# A minibinder at the surface of a TetR family regulator

The starting design was a 91-residue minibinder that rested its first helix, the following loop and part of helix 4 against a TetR family transcriptional regulator from Nocardiopsis. All structures and effects on binding described here were computed, not measured.

Target sequence, possibly one domain of the protein: MSEPRVELVRSWRGTPPRERQETRRRQLLEAGLEVFGSEGFRAATVGRICREAALTNRYFYEHFSDREAALRAVYDGLVEEAFQRVAETLRGGDGPLEARVMAAVDTYLSFSMEDPRRPRVISVESVGVNPAMEAHRRGVRHRMADLFAQEYRRSVRAGTAVDRPFDKQALALVGAANELVIDWVLSDRSRTREELSEDMAGVFVPVLRERRTS

Starting binder: SDEFTEDELDALVSLGRFLANSARAGGGSKRRRRARRLVDAMVENGDYDPDEVLAEFADILEDINDEADRSDDPDFRELRDRAREVLRRRQ

Here is the predicted structure of the unmutated complex.
């Protein structure tokens, strides 16, 4: 015998259905970060994510078509947070471009090293999942590079940087930062934030400075 | 027949949603619409005949069985297996 339709609808009067859906989605994303970022994507079955969230499988499938969709959602949340922190630091400073860029790099290091699950999802576990995700990840790298290229162009307009193309340099710098964080995350993680910042400066500073060979 | 238990609903609704929505599920629009209709009956409407739903899922399981085995998505096999167990227990 089916439950009365009225009772099904009214069983959750204490919290509106939209708020419960939003809360469950957030719980699933938090669980996804834990499972993807600590155990890896291969180990991240829907059942495992749901056990971590203390939710049944059908609530997962209400929000995500599959675990690849969940990975993308976790990835997007992390990338957006990283982007906002880096952009705020880069645009908010008053110093020369080099100092502002290195502060933005340090912000990204703090973001990554505060929670190693973050760089593990962003830079390790999301690699090679499917072609759409690979295209999406490329777009994310270009978006970050565009942020630095825009700040370089602003410094050129202000007369504080040499007028030259910088788009490829910005993209290469994003790649270098990403690779150093990947290396840290996959190692014993013994390098300190200060040591990684120095490693980054060794790559970033020469590229930001115009160098000439007579 | 008796209403589905929470565990049975979890198995059947999860499979139906996966088949309706996931690119990993494969299948054409006909299968996706069938899966969507069954989910709506169990979740939105609440007015369904469990025997008719089980018969529909029996047909769906026959249709997807080899596909789930060949899939590189481990969740597809798990969804298939859980739904098959529901049908087995109700025989």
């Amino acid at each position: 015998m089916s439950e009365p339709r009225v009772e099904l609808v009214r069983s959750w009067r204490g919290t509106p259905p939209r708020e419960r859906q939003e809360t469950r989605r957030r719980q699933l994303l938090e669980a996804g970060l834990e499972v993807f970022g600590s155990e890896g994507f291969r180990a991240a079955t829907v059942g495992r994510i749901c056990r971590e969230a203390a939710l049944t499988n059908r609530y997962f499938y209400e929000h995500f078509s599959d675990r690849e969709a969940a990975l993308r959602a976790v990835y997007d949340g992390l990338v957006e947070e990283a982007f906002q922190r880096v952009a705020e630091t880069l645009r908010g400073g008053d110093g020369p471009l080099e100092a502002r860029v290195m502060a933005a790099v340090d912000t990204y290091l703090s973001f990554s090293m505060e929670d190693p699950r973050r760089p593990r999802v962003i830079s390790v576990e999301s690699v090679g999942v499917n072609p759409a995700m690979e295209a999406h990840r490329r777009g994310v790298r270009h978006r970050m590079a565009d942020l630095f290229a825009q700040e370089y162009r602003r410094s050129v307009r202000a007369g504080t940087a040499v007028d030259r193309p910088f788009d490829k340099q910005a993209l290469a710098l994003v790649g270098a930062a990403n690779e150093l964080v990947i290396d840290w995350v996959l190692s014993d993680r013994s390098r300190t934030r200060e040591e990684l910042s120095e490693d980054m400066a060794g790559v970033f500073v020469p590229v930001l400075r115009e160098r000439r060979t007579s | 027949s008796d209403e589905f238990t929470e565990d049975e609903l979890d198995a059947l609704v999860s499979l139906g949603r996966f088949l309706a929505n996931s690119a990993r599920a494969g299948g054409g629009s006909k299968r996706r619409r069938r899966a969507r209709r069954l989910v709506d009956a169990m979740v939105e409407n609440g007015d369904y005949d469990p025997d008719e739903v089980l018969a529909e899922f029996a047909d769906i399981l026959e249709d997807i069985n080899d596909e789930a085995d060949r899939s590189d998505d481990p969740d597809f096999r798990e969804l298939r297996d859980r739904a098959r167990e529901v049908l087995r227990r109700r025989q």

Along binder helix 1, E6, D10, V13, S14 and R17 gathered around target R58, while S14, R17 and F18 lay against target Y61. Binder N21, S22 and R24 covered target S65, D66 and E68. From helix 4, D75 reached target V46 and R67, and L79 joined the group around Y61.

Each variant was made from, and compared with, the best design so far, called the parent. All mutations were in the binder.

## The surface around target Y61, V46 and R58

F18->T, in helix 1, was predicted to be severely damaging. The phenylalanine had lain against target Y61 and D66, and with threonine the binder could not be placed reliably. A short, branched side chain probably could not cover the same surface as the ring.

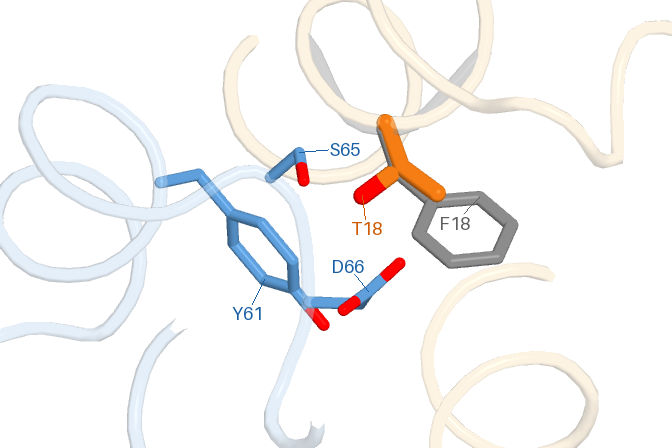
F18->T overlaid on the parent's pose near target Y61, S65 and D66, with the old side chain gray, the new one orange and target residues blue. The close-ups each come from a single predicted structure, whose polar contacts are dashed; the discussion ignores those that don't recur across predictions.

D75->H, in helix 4, ranked far lower than the parent. Aspartate had sat against target V46, hydrogen-bonded to its backbone and formed a salt bridge with target R67. The variant had no dependable pose, plausibly because histidine is bulkier and lacks the negative charge.

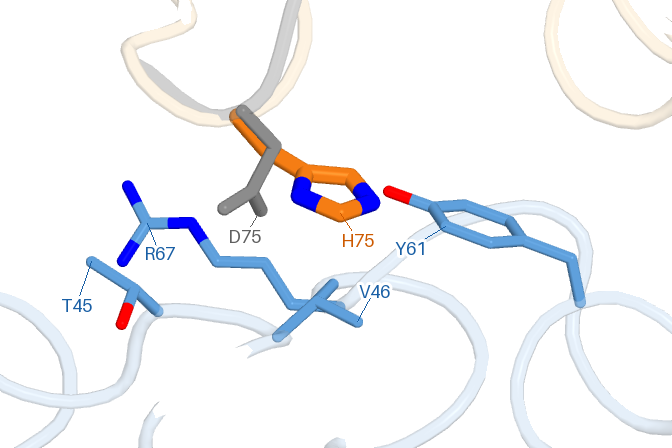
D75->H overlaid on the parent's pose, with target T45, V46, Y61 and R67.

Combining D10->G in helix 1 with D47->T in a loop was predicted to weaken binding greatly. Binder D10 had touched target T56 and N57 and hydrogen-bonded to the backbone of N57 and R58, whereas D47 had no lasting contact. No convincing complex emerged. Removing the D10 side chain was the likelier cause, though the mutations were not separated.

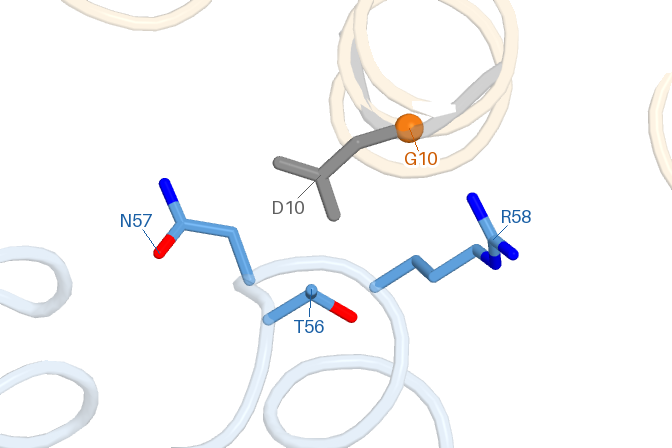
D10->G overlaid on the parent's pose, with target T56, N57 and R58.

## The target's stretch from S65 to E68

The variant with two loop mutations, E3->F and R24->E, was inferior by the score. Position 3 held no regular contact in either form. Binder R24 had made a salt bridge with target E68, and the glutamate, possibly repelled, found no partner. The binder shifted, and its S22 lost contact with target S65 and D66, including the hydrogen bond to D66.

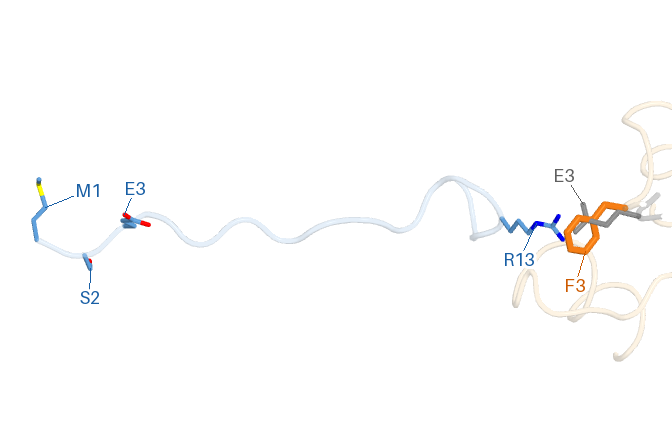
E3->F, with target M1, S2, E3 and R13.

F18->N ranked far lower. Where the ring had met target Y61 and D66, asparagine left the binding arrangement uncertain. As with threonine, a small polar group seemed a poor substitute for a broad hydrophobic face.

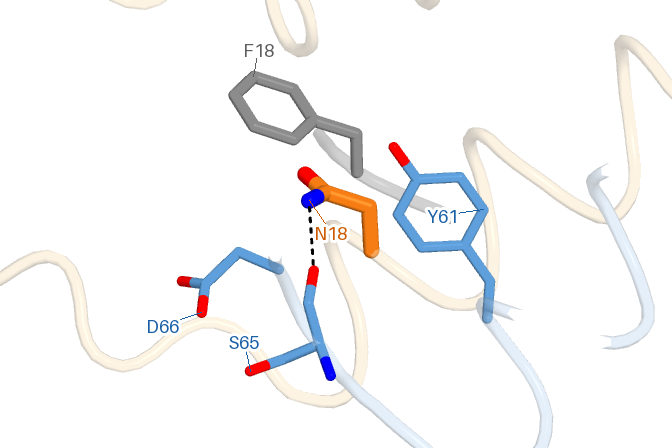
F18->N, with target Y61, S65 and D66.

## Where helices 1 and 4 met the target

D47->N with D75->S was predicted to be highly damaging, and the complex could not be modelled with confidence. Only D75 had engaged the target, at V46 and R67. Serine can hydrogen-bond, but it is shorter and uncharged, which may explain the result. A contribution from position 47 could not be excluded.

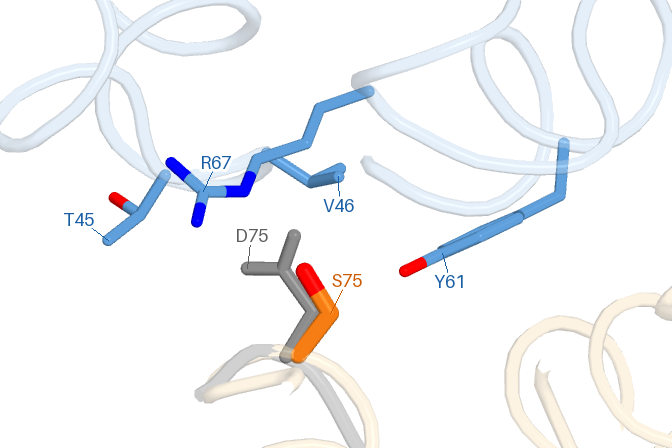
D75->S overlaid on the parent's pose, with target T45, V46, Y61 and R67.

Together, E3->T and L79->Y gave a design far inferior by the score. Binder E3 had no regular partner, while L79 had leaned on target Y61. The variant found no reliable placement. Tyrosine may have crowded the group around Y61, although it was not tested alone.

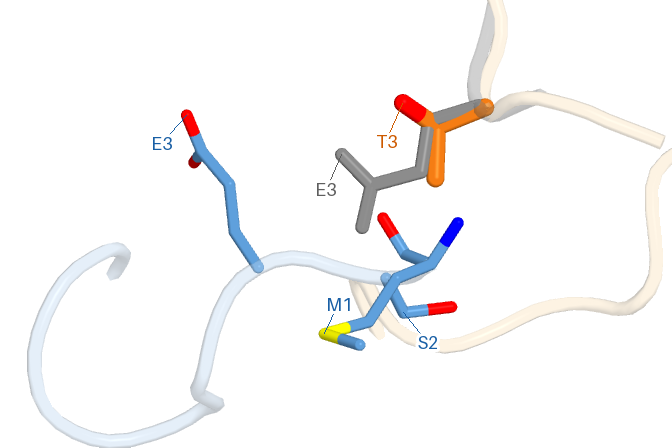
E3->T overlaid on the parent's pose, with target M1, S2 and E3.

V13->Y in helix 1, paired with N45->D in a loop, ranked far lower. Valine had rested on target R58, and binder N45 had no persistent contact. The pose became doubtful, perhaps because a large ring did not fit where compact valine had, but either mutation could have contributed.

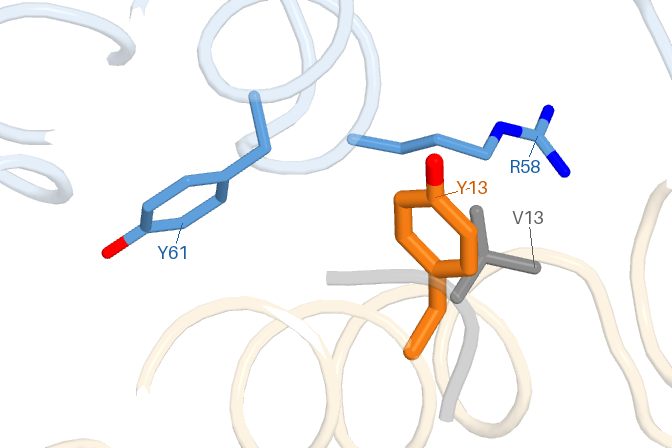
V13->Y, with target R58 and Y61.

D75->E was predicted to weaken binding sharply. Glutamate kept the charge that had paired with target R67 and added just one methylene, yet no trustworthy pose resulted. Charge alone was therefore insufficient. Taken with histidine and serine, this suggested that the site needed aspartate's particular reach toward the backbone of target V46.

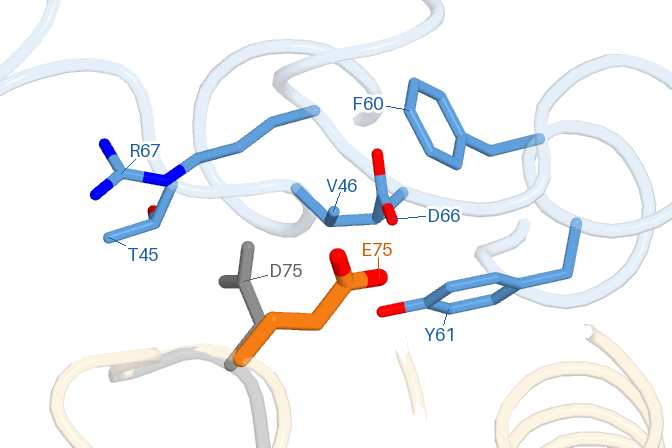
D75->E overlaid on the parent's pose, with target residues including V46, Y61 and R67.

## Helix 1 along target T56 to E62

The pair D10->E and V13->E was predicted to be very damaging. In the parent, D10 had hydrogen-bonded to the backbone of target N57 and R58, and V13 had lain against R58. The variant could not be positioned with confidence. Extra negative charge near an arginine can look attractive, but it apparently did not make up for the altered side-chain shapes.

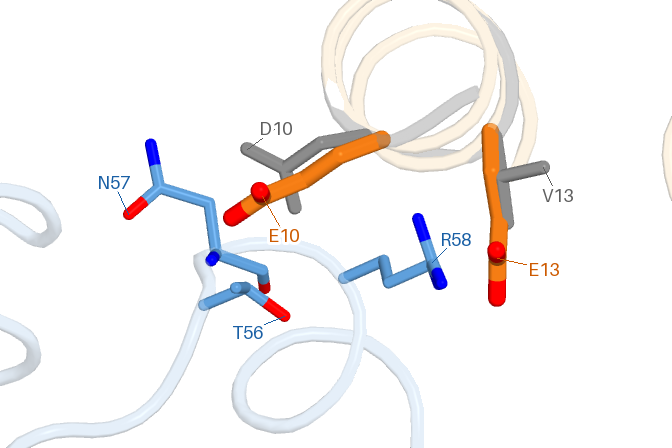
D10->E and V13->E overlaid on the parent's pose, with target T56, N57 and R58.

R17->L, in helix 1, was predicted to strengthen binding greatly. Arginine had contacted target Y61 and E62 and hydrogen-bonded to the backbone of R58. Leucine gave up that bond but kept both other contacts. The binder resettled, adding packing of its D10 against target R58 and its R24 against target D66.

A compact hydrophobic side chain probably suited the tyrosine ring better than a flexible, charged one that is costly to bury. This variant became the parent, and L17 was carried forward.

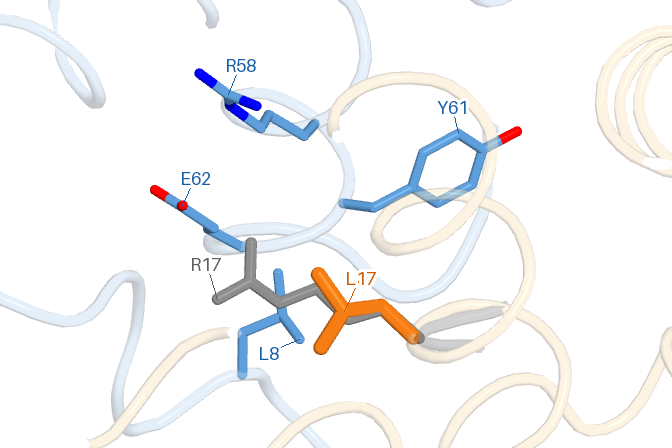
R17->L, with the old binder overlaid on the new pose beside target L8, R58, Y61 and E62.

## The binder's loops and the interface edge

R24->N with E44->V in helix 2 was predicted to be tolerated, ranking about level with the parent. Arginine had contacted target D66 and formed a salt bridge with E68, whereas asparagine only grazed them. Position 44 had no steady partner before or after. As the pose moved, binder P74 gained contact with target R67 and binder D75 lost its salt bridge to it. Gains and losses may have balanced, and the parent was kept.

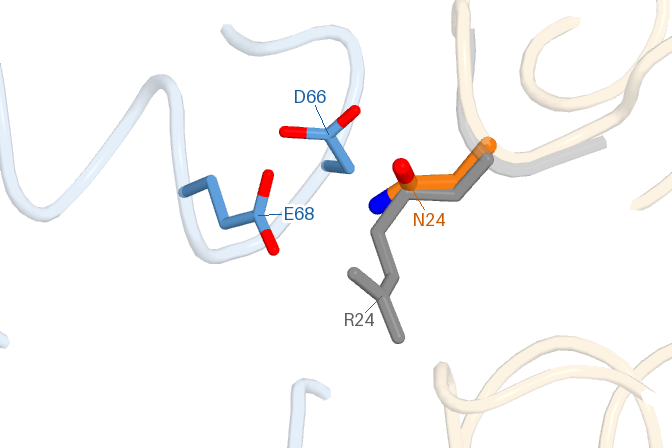
R24->N, with target D66 and E68.

With R36->M in helix 2 and N45->W in a loop, the design ranked lower. Neither original residue had held onto the target, nor did the methionine, and the tryptophan merely brushed target R10. The pose shifted, but the contacts did not explain the decline.

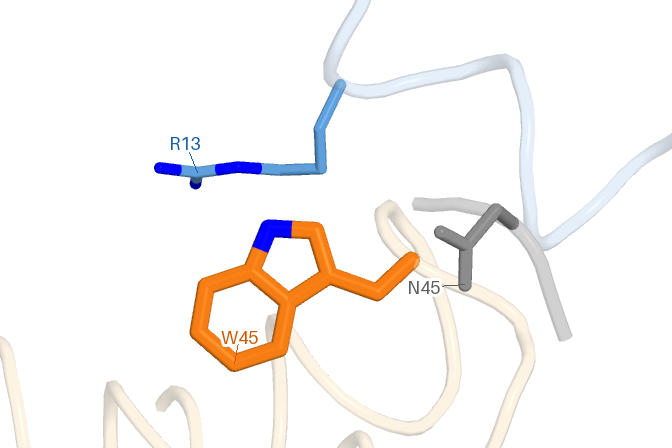
N45->W, with target R13.

E3->P combined with R24->N was predicted to be advantageous. Asparagine now hydrogen-bonded to target E68, replacing arginine's salt bridge and packing, while proline, like the glutamate before it, had no consistent contact. Binder F18, P74 and D75 gained packing against target D66, R67 and T45, respectively, although the D75 salt bridge to R67 was lost.

The earlier variant containing R24->N had only matched this same parent, so the accompanying mutation seemed to matter. Proline may have restrained the binder's N-terminus, but neither mutation was tested alone. Both were carried into the new parent, alongside L17.

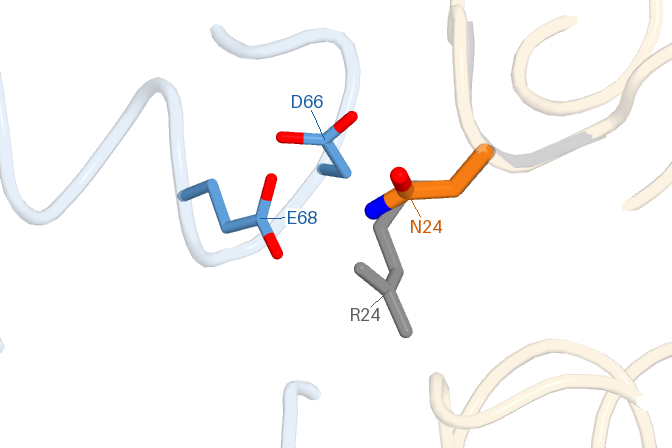
R24->N beside target D66 and E68.

## Helix 1 and the loop beyond it

D10->N with F18->I was far inferior by the score. The parent's D10 had hydrogen-bonded to the backbone of target N57 and R58, and its F18 had covered target Y61 and D66. The variant yielded no credible pose. Asparagine preserves size without charge, and isoleucine preserves hydrophobicity without a flat ring, so either loss could have been responsible.

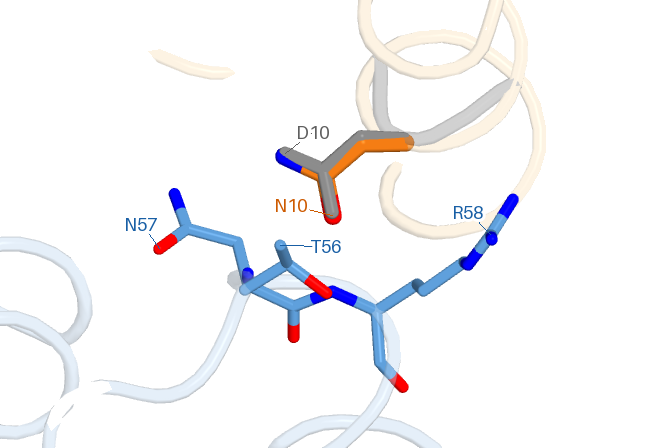
D10->N overlaid on the parent's pose, with target T56, N57 and R58.

F18->H together with the reversal N24->R ranked far lower. Histidine stayed against target Y61 and hydrogen-bonded to the backbone of S65, but lacked phenylalanine's contact with D66. Arginine restored the salt bridge to target E68, and binder D75 regained its own with R67. Meanwhile, binder S22 and P74 lost their packing against target D66 and R67, respectively.

Added polar bonds thus did not guarantee a better prediction. The more polar ring was a reasonable suspect, given the other results at position 18, but its effect was not isolated.

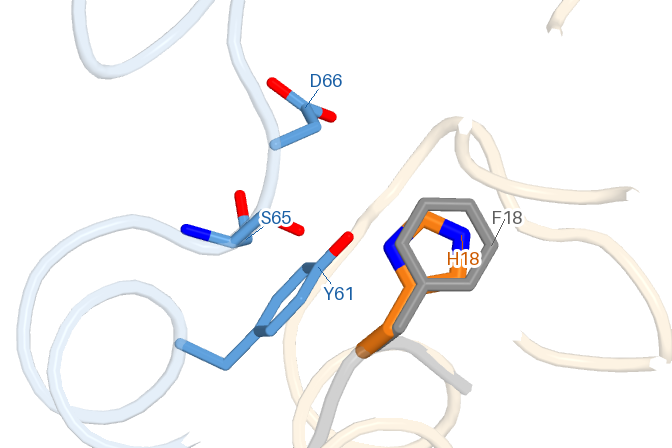
F18->H, with the old binder overlaid on the new pose beside target Y61, S65 and D66.

## The whole interface

The best design carried E3->P, R17->L and R24->N. It ranked far higher than the start, and its interface was predicted with confidence.

Final binder: SDPFTEDELDALVSLGLFLANSANAGGGSKRRRRARRLVDAMVENGDYDPDEVLAEFADILEDINDEADRSDDPDFRELRDRAREVLRRRQ

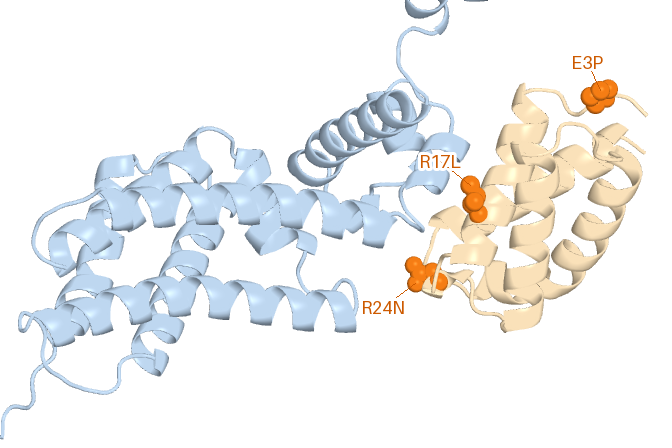
The whole final complex, with the target pale blue, the binder pale orange and the side chains changed from the start as orange spheres.

The predictions favored a binder that surrounded target Y61 with hydrophobic side chains: leucine at 17, phenylalanine at 18 and leucine at 79. Leucine 17 was the only gain traced to a single mutation, and every variant that replaced F18 ranked far lower. They also favored aspartates at binder positions 10 and 75, hydrogen-bonded to the target backbone at N57 and R58 and at V46, respectively. At 75, fit appeared to matter more than the salt bridge, which the best design lacked.

Around this core, binder E6, V13 and S14 held target R58, while N21, S22 and a neutral, hydrogen-bonding N24 followed the target from S65 to E68. Of these, E6, S14, N21 and S22 were never varied. Proline at 3 accompanied the gain with N24 without a steady contact of its own.

The predictions argued most directly against small polar residues at 18 and against replacing D75, even with glutamate. On the weaker evidence of paired mutations, they also discouraged replacing D10, putting tyrosine at 13 or 79, and placing glutamate at 13 or at 24, beside the target's acidic D66 and E68.